The surface this binder covers on Type II secretion system protein N, from Gammaproteobacteria, is a broad, mostly nonpolar face of beta strands, bordered by loops and short helices. A minibinder of 66 residues lays two helices across it. Every effect on binding described here comes from a computational assessment of the interface, and the structures too are modelled rather than measured.

Target sequence: MDINQLQVKDQVCASLIGNASWLDAKLQPPVGSWLDLQHFHANLSCENQQPVLITDPANILALDVRATVNAAGKLQVSGTLKPAAELPAEVHQAMQFVGAPDAEGRYRLNF

Starting binder: NRSSSSIIALFASAAAESAREVFSEFRRRFEERRRRGGGEEEEEKDEEQYLLLKGFLMSIIAMMLL

The two are predicted to dock like this:
Amino acid sequence: MDINQLQVKDQVCASLIGNASWLDAKLQPPVGSWLDLQHFHANLSCENQQPVLITDPANILALDVRATVNAAGKLQVSGTLKPAAELPAEVHQAMQFVGAPDAEGRYRLNF
Amino acid sequence: NRSSSSIIALFASAAAESAREVFSEFRRRFEERRRRGGGEEEEEKDEEQYLLLKGFLMSIIAMMLL
Repeated sequence: MDINQLQVKDQVCASLIGNASWLDAKLQPPVGSWLDLQHFHANLSCENQQPVLITDPANILALDVRATVNAAGKLQVSGTLKPAAELPAEVHQAMQFVGAPDAEGRYRLNF
Repeated sequence: NRSSSSIIALFASAAAESAREVFSEFRRRFEERRRRGGGEEEEEKDEEQYLLLKGFLMSIIAMMLL
């Protein structure tokens, strides 16, 4: 994580310019082999005095989401994903539990 | 700056805690269905798989912040 600018006043996010990343990302599903997810990148900012993370969609999941923390301290995420065709079949099968894809094949997230 | 670290740390902590809560709910439903002798409702299985996916996505966000 690389923070280029962060100003906090009275425990609120007054200004934030930064980058977050997870390089050489791997996930172990409950069954099966490690999934190689390569890299994720995101920008950090302040919105409504709260820190916000917005992913760069140039990743193997085309993960294009906005993440915030609500007043109850819980993570909120909204956006889309479209796993790359070369990912294993079990990844693509899991997308069916998210819902129907849009006309461009993207799956909507809101959690 | 200690204040700066606290806000980013709270964001990372919220992401990790949210993932843990989702994985705990998945495990609870999975074990409850097993104890019932294999609960064969497809909607329950679909909801469990969605919880698992949700937890993985939250984990990706948490890892970027660490």

Each trial alters the template, meaning the best design so far. Substituted residues always belong to the binder, and the residues they touch belong to the target.

The first trial puts valine in place of Ser4, methionine in place of Ala15 and alanine in place of Met58. Ser4 touches target Leu6, Ala15 meets Leu75, and Met58 spans Leu75 and Phe111. Computed binding goes down sharply. Met15 adds a contact with Ala67, while Ala58 hardly reaches its partners. Crowding at 15 may disturb neighbouring packing, though no substitution is tested alone.

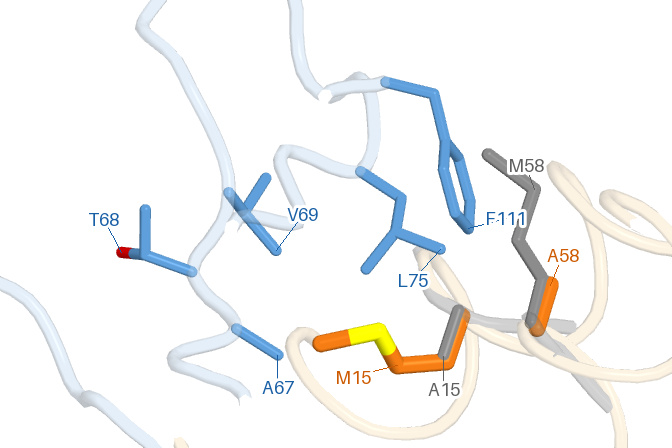
Methionine in place of Ala15 and alanine in place of Met58, old side chains gray and new ones orange, with target Ala67, Leu75 and Phe111 in blue. Dashes in these pictures mark polar contacts in a single prediction; only those that persist from model to model count as bonds in the text.

Next come serine in place of both Asn1 and Ala9, which lack steady contacts, and proline in place of Leu53, which rests on target Met95 and Val98. The variant is inferior by the score. Pro53 retains only Val98 and, having no amide hydrogen to donate, probably strains the second helix.

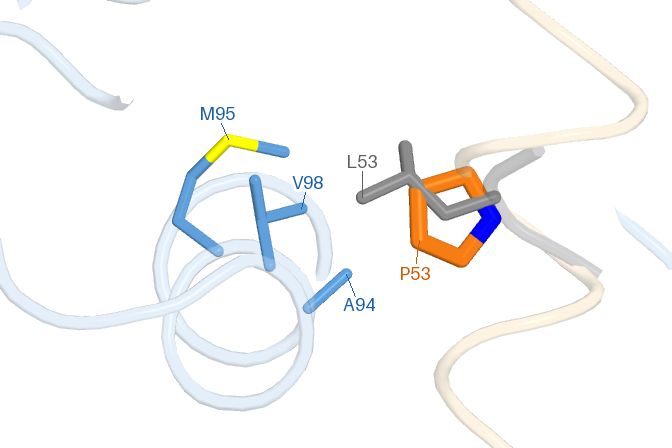
Proline in place of Leu53, beside target Ala94, Met95 and Val98.

The third trial has isoleucine in place of Ala14, next to target Val69, and glutamate in place of Met63, against Trp22. Computed binding goes up, and this design becomes the template. Ile14 reaches Lys74 as well as Val69, and Glu63 stays on Trp22. The larger side chain at 14 may cover the strands better, but either substitution could be responsible.

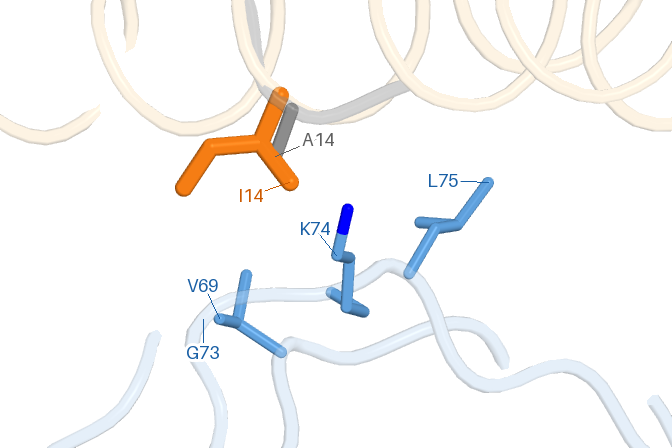
Isoleucine in place of Ala14, near target Val69, Lys74 and Leu75.

The second helix then receives alanine in place of Gln49, tyrosine in place of Leu52 and isoleucine in place of Phe56. Gln49 touches target Phe97, Leu52 touches Pro30, and Phe56 lies on Leu27 and Pro30. This combination comes out ahead in the prediction and is carried forward. Ala49 adds Ala94, Ile56 settles on Leu27 and Leu35, and Tyr52 bridges Pro29 and the helical Glu90, Val91 and Ala94. Binder Phe23 and Phe26 also meet the Pro29–Pro30 loop. The wider packing seems to outweigh losing a hydrogen bond from binder Ser18 to the Leu75 backbone and a salt bridge from binder Glu21 to Lys74.

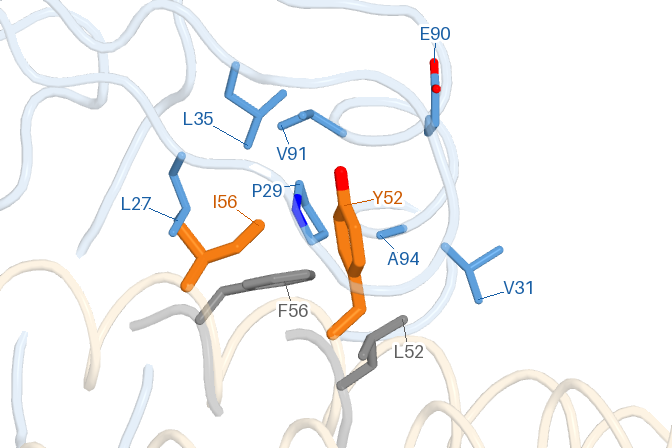
Tyrosine in place of Leu52 and isoleucine in place of Phe56, among target Leu27, Pro29, Leu35, Val91 and Ala94.

In the fifth trial, histidine in place of that bridging Tyr52 joins glutamate in place of Ile60 and phenylalanine in place of Met64. Ile60 sits among target Trp22, Leu37, Phe40 and Leu63, while Met64 covers strand residues including Phe40, Ala42 and Leu53. The set is predicted to be strongly deleterious. No reliable bound arrangement emerges, so new contacts are unknown. A charge in nonpolar surroundings at 60 and a rigid ring at 64 are both plausible causes.

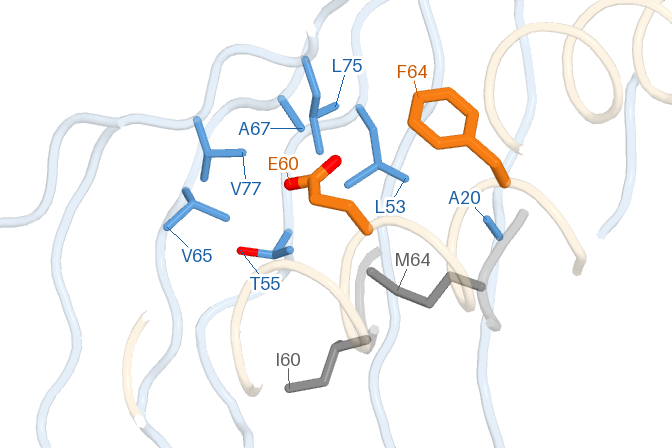
Phenylalanine in place of Met64 and glutamate in place of Ile60, overlaid on the template's pose near target Ala20, Leu53 and Val77.

Proline in place of Ser4 is tried with leucine in place of Phe11 and phenylalanine in place of Leu57. Ser4 grazes target Leu6, Phe11 covers Pro51 to Leu53 and Ala67 to Val69, and Leu57 meets Leu63, Leu109 and Phe111. Computed binding goes down. Pro4 rests on Leu6 and Phe57 adds Leu61 and Leu81, but Leu11 keeps only Pro51. Losing the ring that spans two strands is the likeliest cost.

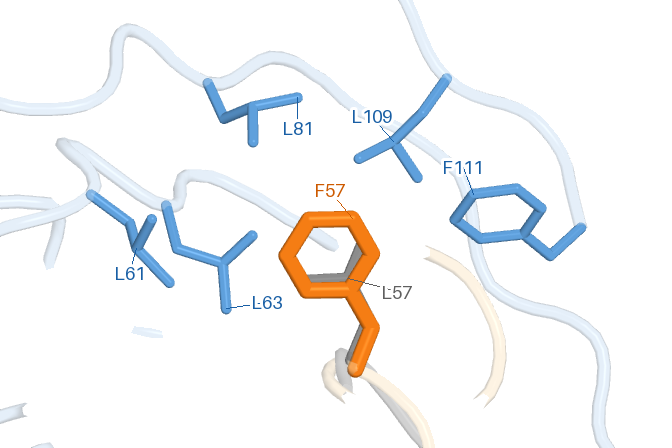
Phenylalanine in place of Leu57, among target Leu61, Leu63, Leu81, Leu109 and Phe111.

The seventh trial uses alanine in place of Ser4, near target Leu6, and proline in place of Asp46, on Phe97. The pair is predicted to be neutral. Ala4 touches Leu6 and Val8, and Pro46 keeps Phe97. Proline may be tolerated here because it falls early in the helix.

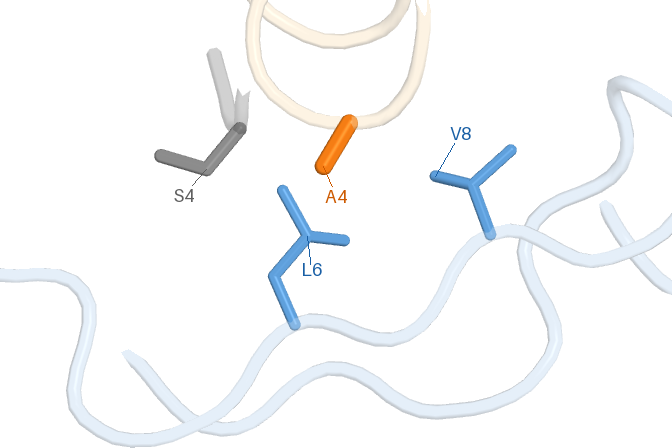
Alanine in place of Ser4, beside target Leu6 and Val8.

Glycine in place of Ile14 follows, with asparagine in place of both Leu57 and Glu63. Ile14 now covers target Val69, Gly73 and Leu75, Leu57 lies in the patch around Phe111, and Glu63 leans on Trp22. Computed binding is essentially unchanged. Gly14 makes scant contact, Asn57 keeps only Phe111, and Asn63 stays on Trp22. The binder's Ser18 hydrogen bond and Glu21 salt bridge return, perhaps making up for the lost packing.

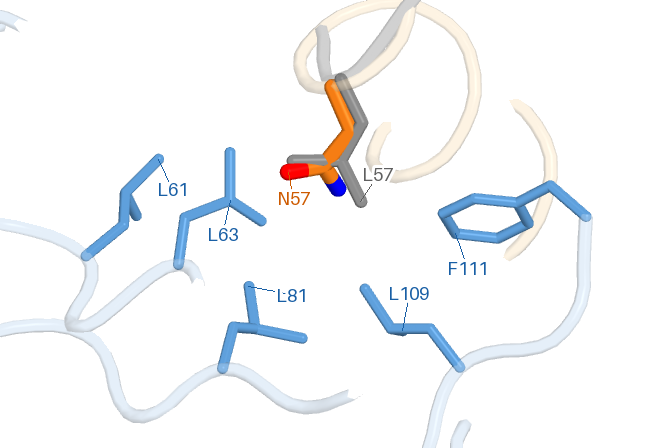
Asparagine in place of Leu57, facing target Leu63, Leu109 and Phe111.

The ninth trial puts leucine in place of Phe30, on target Val31, and arginine in place of Asp46, on Phe97. It draws level with the template in the prediction. Both positions keep their partners, and the tolerated reversal suggests that charge matters little at 46.

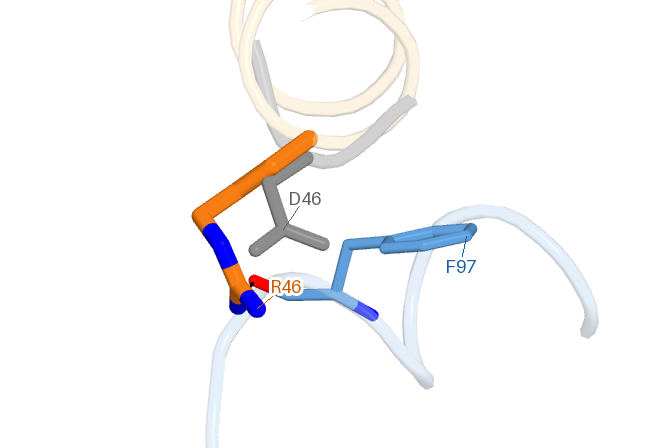
Arginine in place of Asp46, next to target Phe97.

Another variant combines proline in place of Ala15, histidine in place of Phe26 and tyrosine in place of Glu63. Ala15 touches target Leu75, Phe26 covers Pro30 and Val31, and Glu63 touches Trp22. It comes out behind in the prediction. Pro15 and Tyr63 keep their partners, but His26 loses Pro30, and binder Ile7, Ile8 and Ile61 all give up some packing. Proline may be distorting the first helix.

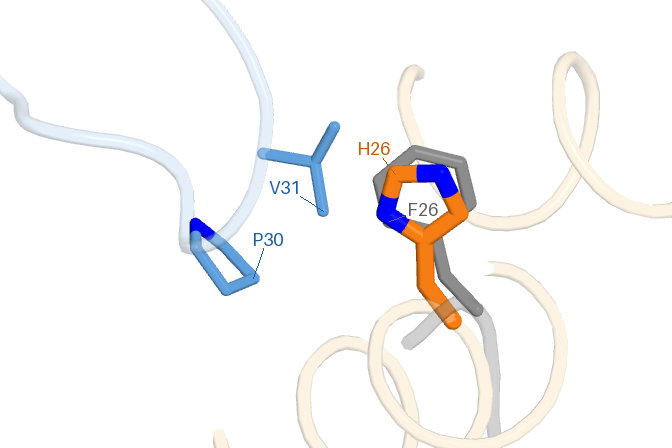
Histidine in place of Phe26, by target Pro30 and Val31.

The eleventh trial pairs isoleucine in place of Leu57, on target Leu63, Leu109 and Phe111, with serine in place of Met58, on Leu75. The predicted effect is neutral. Ile57 keeps the same partners, and although Ser58 only brushes the target, binder Ile61 picks up Leu75. A long side chain at 58 appears dispensable, which points toward Met15 as the trouble in the first trial.

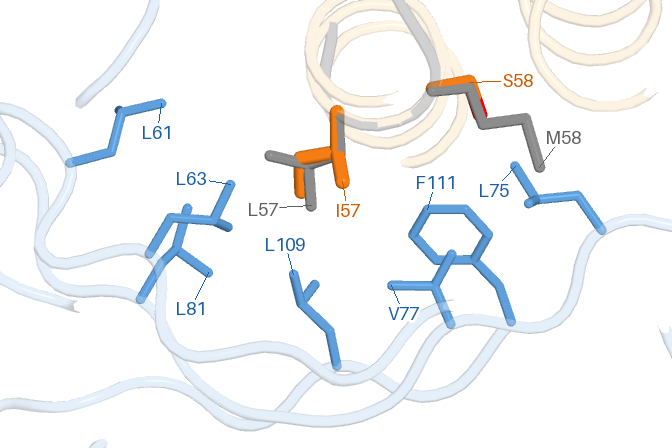
Isoleucine in place of Leu57 and serine in place of Met58, with target Leu63, Leu75, Leu109 and Phe111.

Phenylalanine in place of Ile7 comes with arginine in place of Phe30. Ile7 nestles among target Val8, Val12, Cys13 and Pro51, and Phe30 touches Val31. By the score, the result is inferior. Both new residues keep those contacts, but binder Phe11 loses Val52 and Ala67, and binder Phe23 loses Pro29. A ring at 7 may nudge Phe11, one helical turn away, out of position.

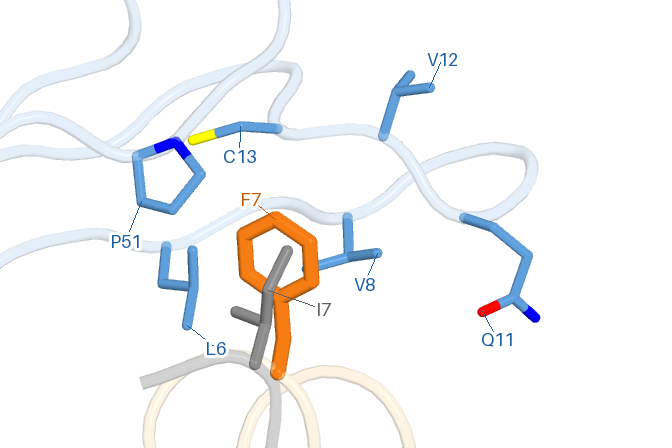
Phenylalanine in place of Ile7, among target Val8, Val12, Cys13 and Pro51.

The thirteenth trial brings arginine in place of Ser6, tyrosine in place of Phe30 and isoleucine in place of Leu53. Ser6 has no steady partner, Phe30 touches target Val31, and Leu53 lies on Ala94, Met95 and Val98. The set is predicted to be beneficial and forms the new template. Tyr30 and Ile53 keep the same partners, while Arg6 reaches Gln11. Nearby, binder Ser4 hydrogen-bonds to the Ser15 backbone, binder Ile7 gains Gln11, and binder Ile8 trades Met1 for Leu16. Better seating of the start of the first helix may explain the gain.

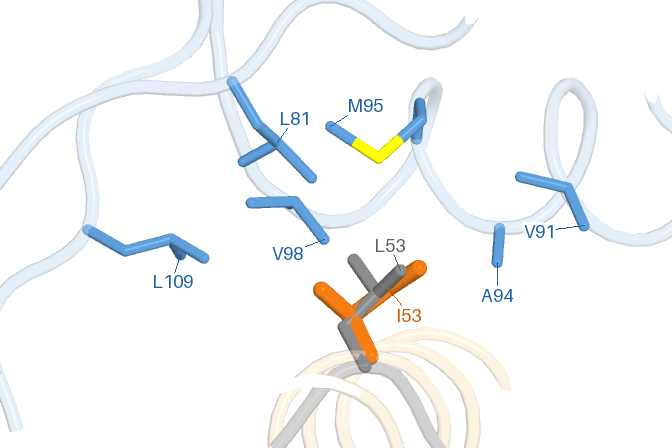
Isoleucine in place of Leu53, against target Ala94, Met95 and Val98.

This template receives alanine in place of Lys54, proline in place of Leu57 and serine in place of Ile61. Lys54 touches target Phe111, Leu57 meets Leu63 and Phe111, and Ile61 meets Ala67 and Val77. Computed binding falls steeply, and the binder cannot be placed with confidence. A mid-helix proline, together with lost nonpolar bulk on either side, probably disrupts the binding face.

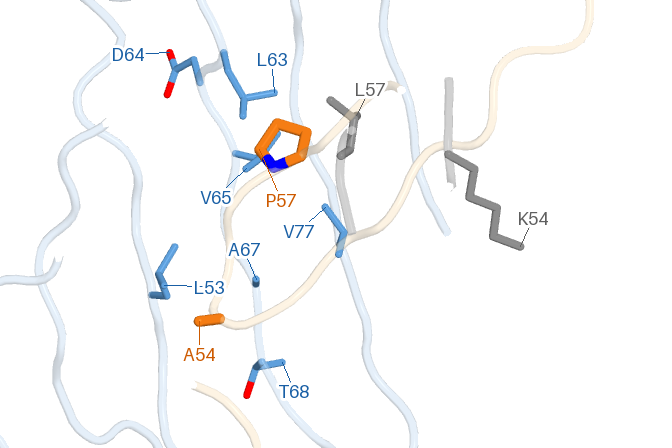
Proline in place of Leu57 and alanine in place of Lys54, overlaid on the template's pose near target Leu63, Ala67 and Val77.

The fifteenth trial has glutamate in place of Ser18, on target Leu75, and phenylalanine in place of Tyr50, on Leu109. Computed binding holds steady. Glu18 adds Lys74 and a hydrogen bond to the Leu75 backbone, whereas Phe50 merely skims Val98. Gains and losses may cancel.

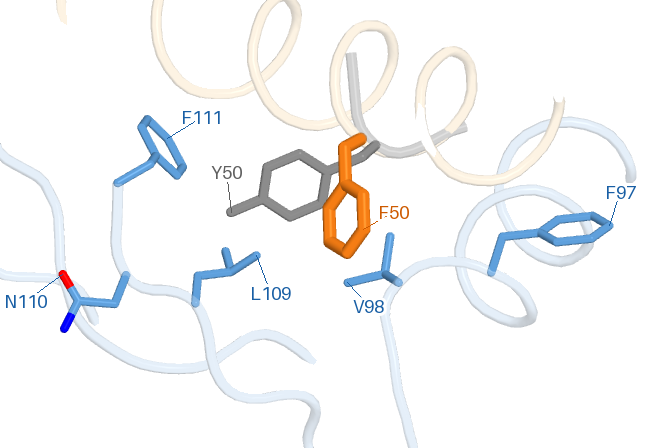
Phenylalanine in place of Tyr50, near target Val98, Leu109 and Phe111.

Next are glycine in place of Tyr30, methionine in place of Lys45 and phenylalanine in place of Leu65. Tyr30 touches target Val31, Lys45 touches Phe97, and Leu65 sits on Leu44 and Leu53. The variant comes out far behind in the prediction. Met45 keeps Phe97 and Phe65 adds Met1, but Gly30 loses contact and binder Ser4 loses its hydrogen bond. Glycine may loosen the helix, or the ring at 65 may shift the binder's neighbouring end.

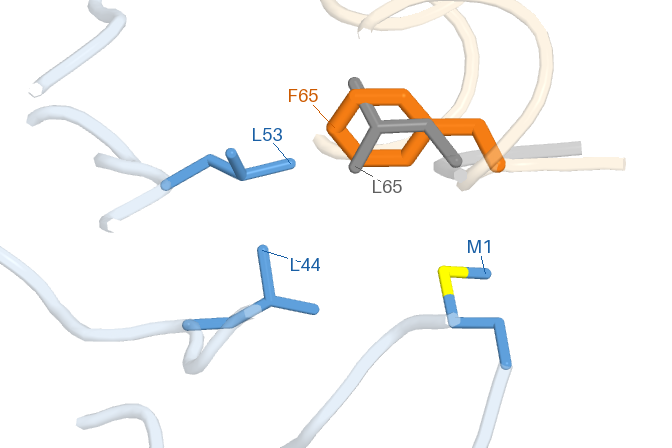
Phenylalanine in place of Leu65, beside target Met1, Leu44 and Leu53.

The seventeenth trial sets alanine in place of Lys54, on target Phe111, and phenylalanine in place of Ile56, on Leu27 and Leu35. It is markedly inferior by the score. Ala54 still touches Phe111 and Phe56 adds Leu37 and Leu61, yet the first helix loses its recently gained contacts through Ser4, Ile7 and Ile8. The ring may tilt the binder, although removing the lysine could also contribute.

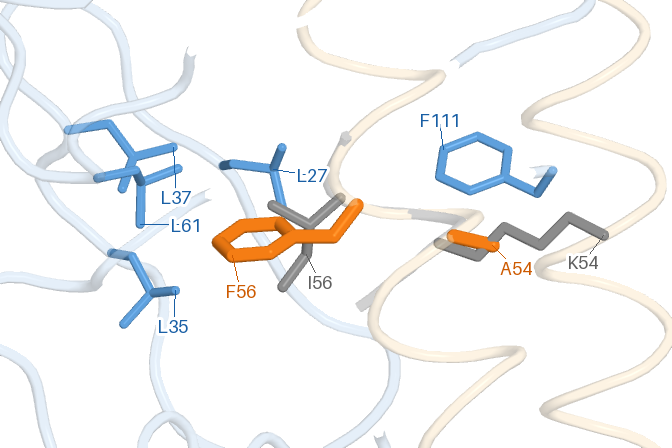
Phenylalanine in place of Ile56 and alanine in place of Lys54, with target Leu27, Leu35, Leu37, Leu61 and Phe111.

Leucine in place of Phe26 is then combined with glutamine in place of Asp46 and phenylalanine in place of Glu63. The old residues touch the target's Pro30–Val31 loop, Phe97 and Trp22, respectively. The prediction is neutral. All three keep their partners, suggesting that these positions accept varied side chains.

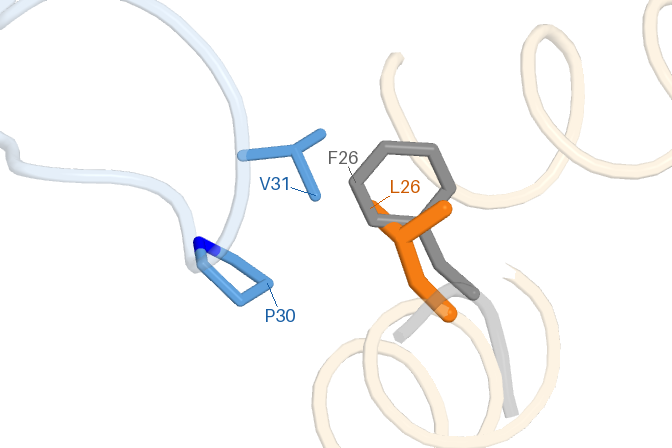
Leucine in place of Phe26, by target Pro30 and Val31.

The nineteenth trial joins glutamate in place of Ser18, on target Leu75, with arginine in place of Asp46, on Phe97. Computed binding stays about where it is. Arg46 keeps Phe97 and Glu18 again bonds to the Leu75 backbone, but binder Ile14 again loses Leu75, possibly offsetting the bond.

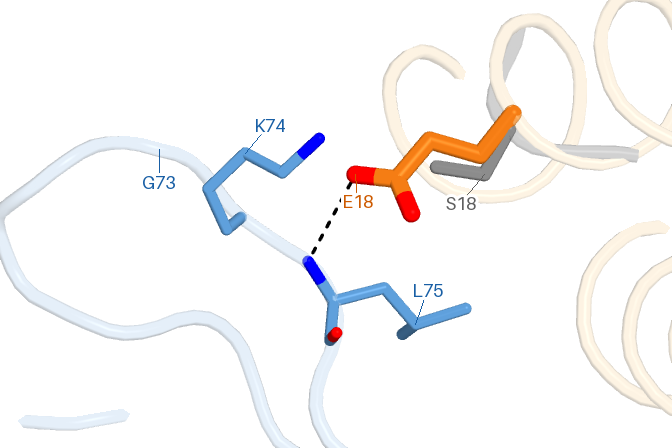
Glutamate in place of Ser18, near target Gly73, Lys74 and Leu75.

The best design is therefore the template from the thirteenth trial, with computed binding far above that of the start. It carries Arg6, Ile14, Tyr30, Ala49, Tyr52, Ile53, Ile56 and Glu63.

Final binder: NRSSSRIIALFASIAAESAREVFSEFRRRYEERRRRGGGEEEEEKDEEAYLYIKGILMSIIAEMLL

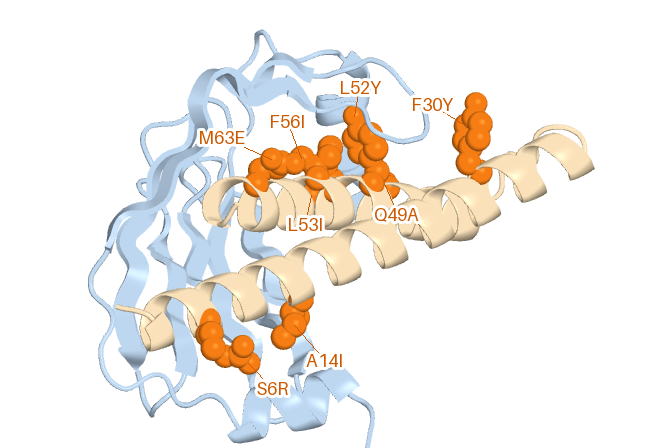
The whole final complex, target pale blue and binder pale orange, with side chains that differ from the start as orange spheres.

Against this target, the predictions favor two unbroken helices with a well-fitted nonpolar face, though grouped substitutions leave each position's role an inference. The binder's first helix wants a branched aliphatic residue at 7, an aromatic ring at 11, a small residue at 15, and sizeable hydrophobic side chains at 26 and 30 for the target's Pro30–Val31 loop. Arg6 and Ile14 also belong to favored combinations. On the second helix, the predictions favor Ala49, Tyr52 and Ile53 against the target helix around Ala94, a compact Ile56 with Lys54 retained, and aliphatic side chains or methionine at 60, 61, 64 and 65 over the strands.

Binder positions 14, 18, 46, 58 and 63 allow more variety, and 57 accepts isoleucine or asparagine. The predictions argue against proline at 15, 53 or 57, glycine at 30, charge at 60, a small polar residue at 61, and phenylalanine at 7, 56, 64 or 65, even where the ring touches more of the target.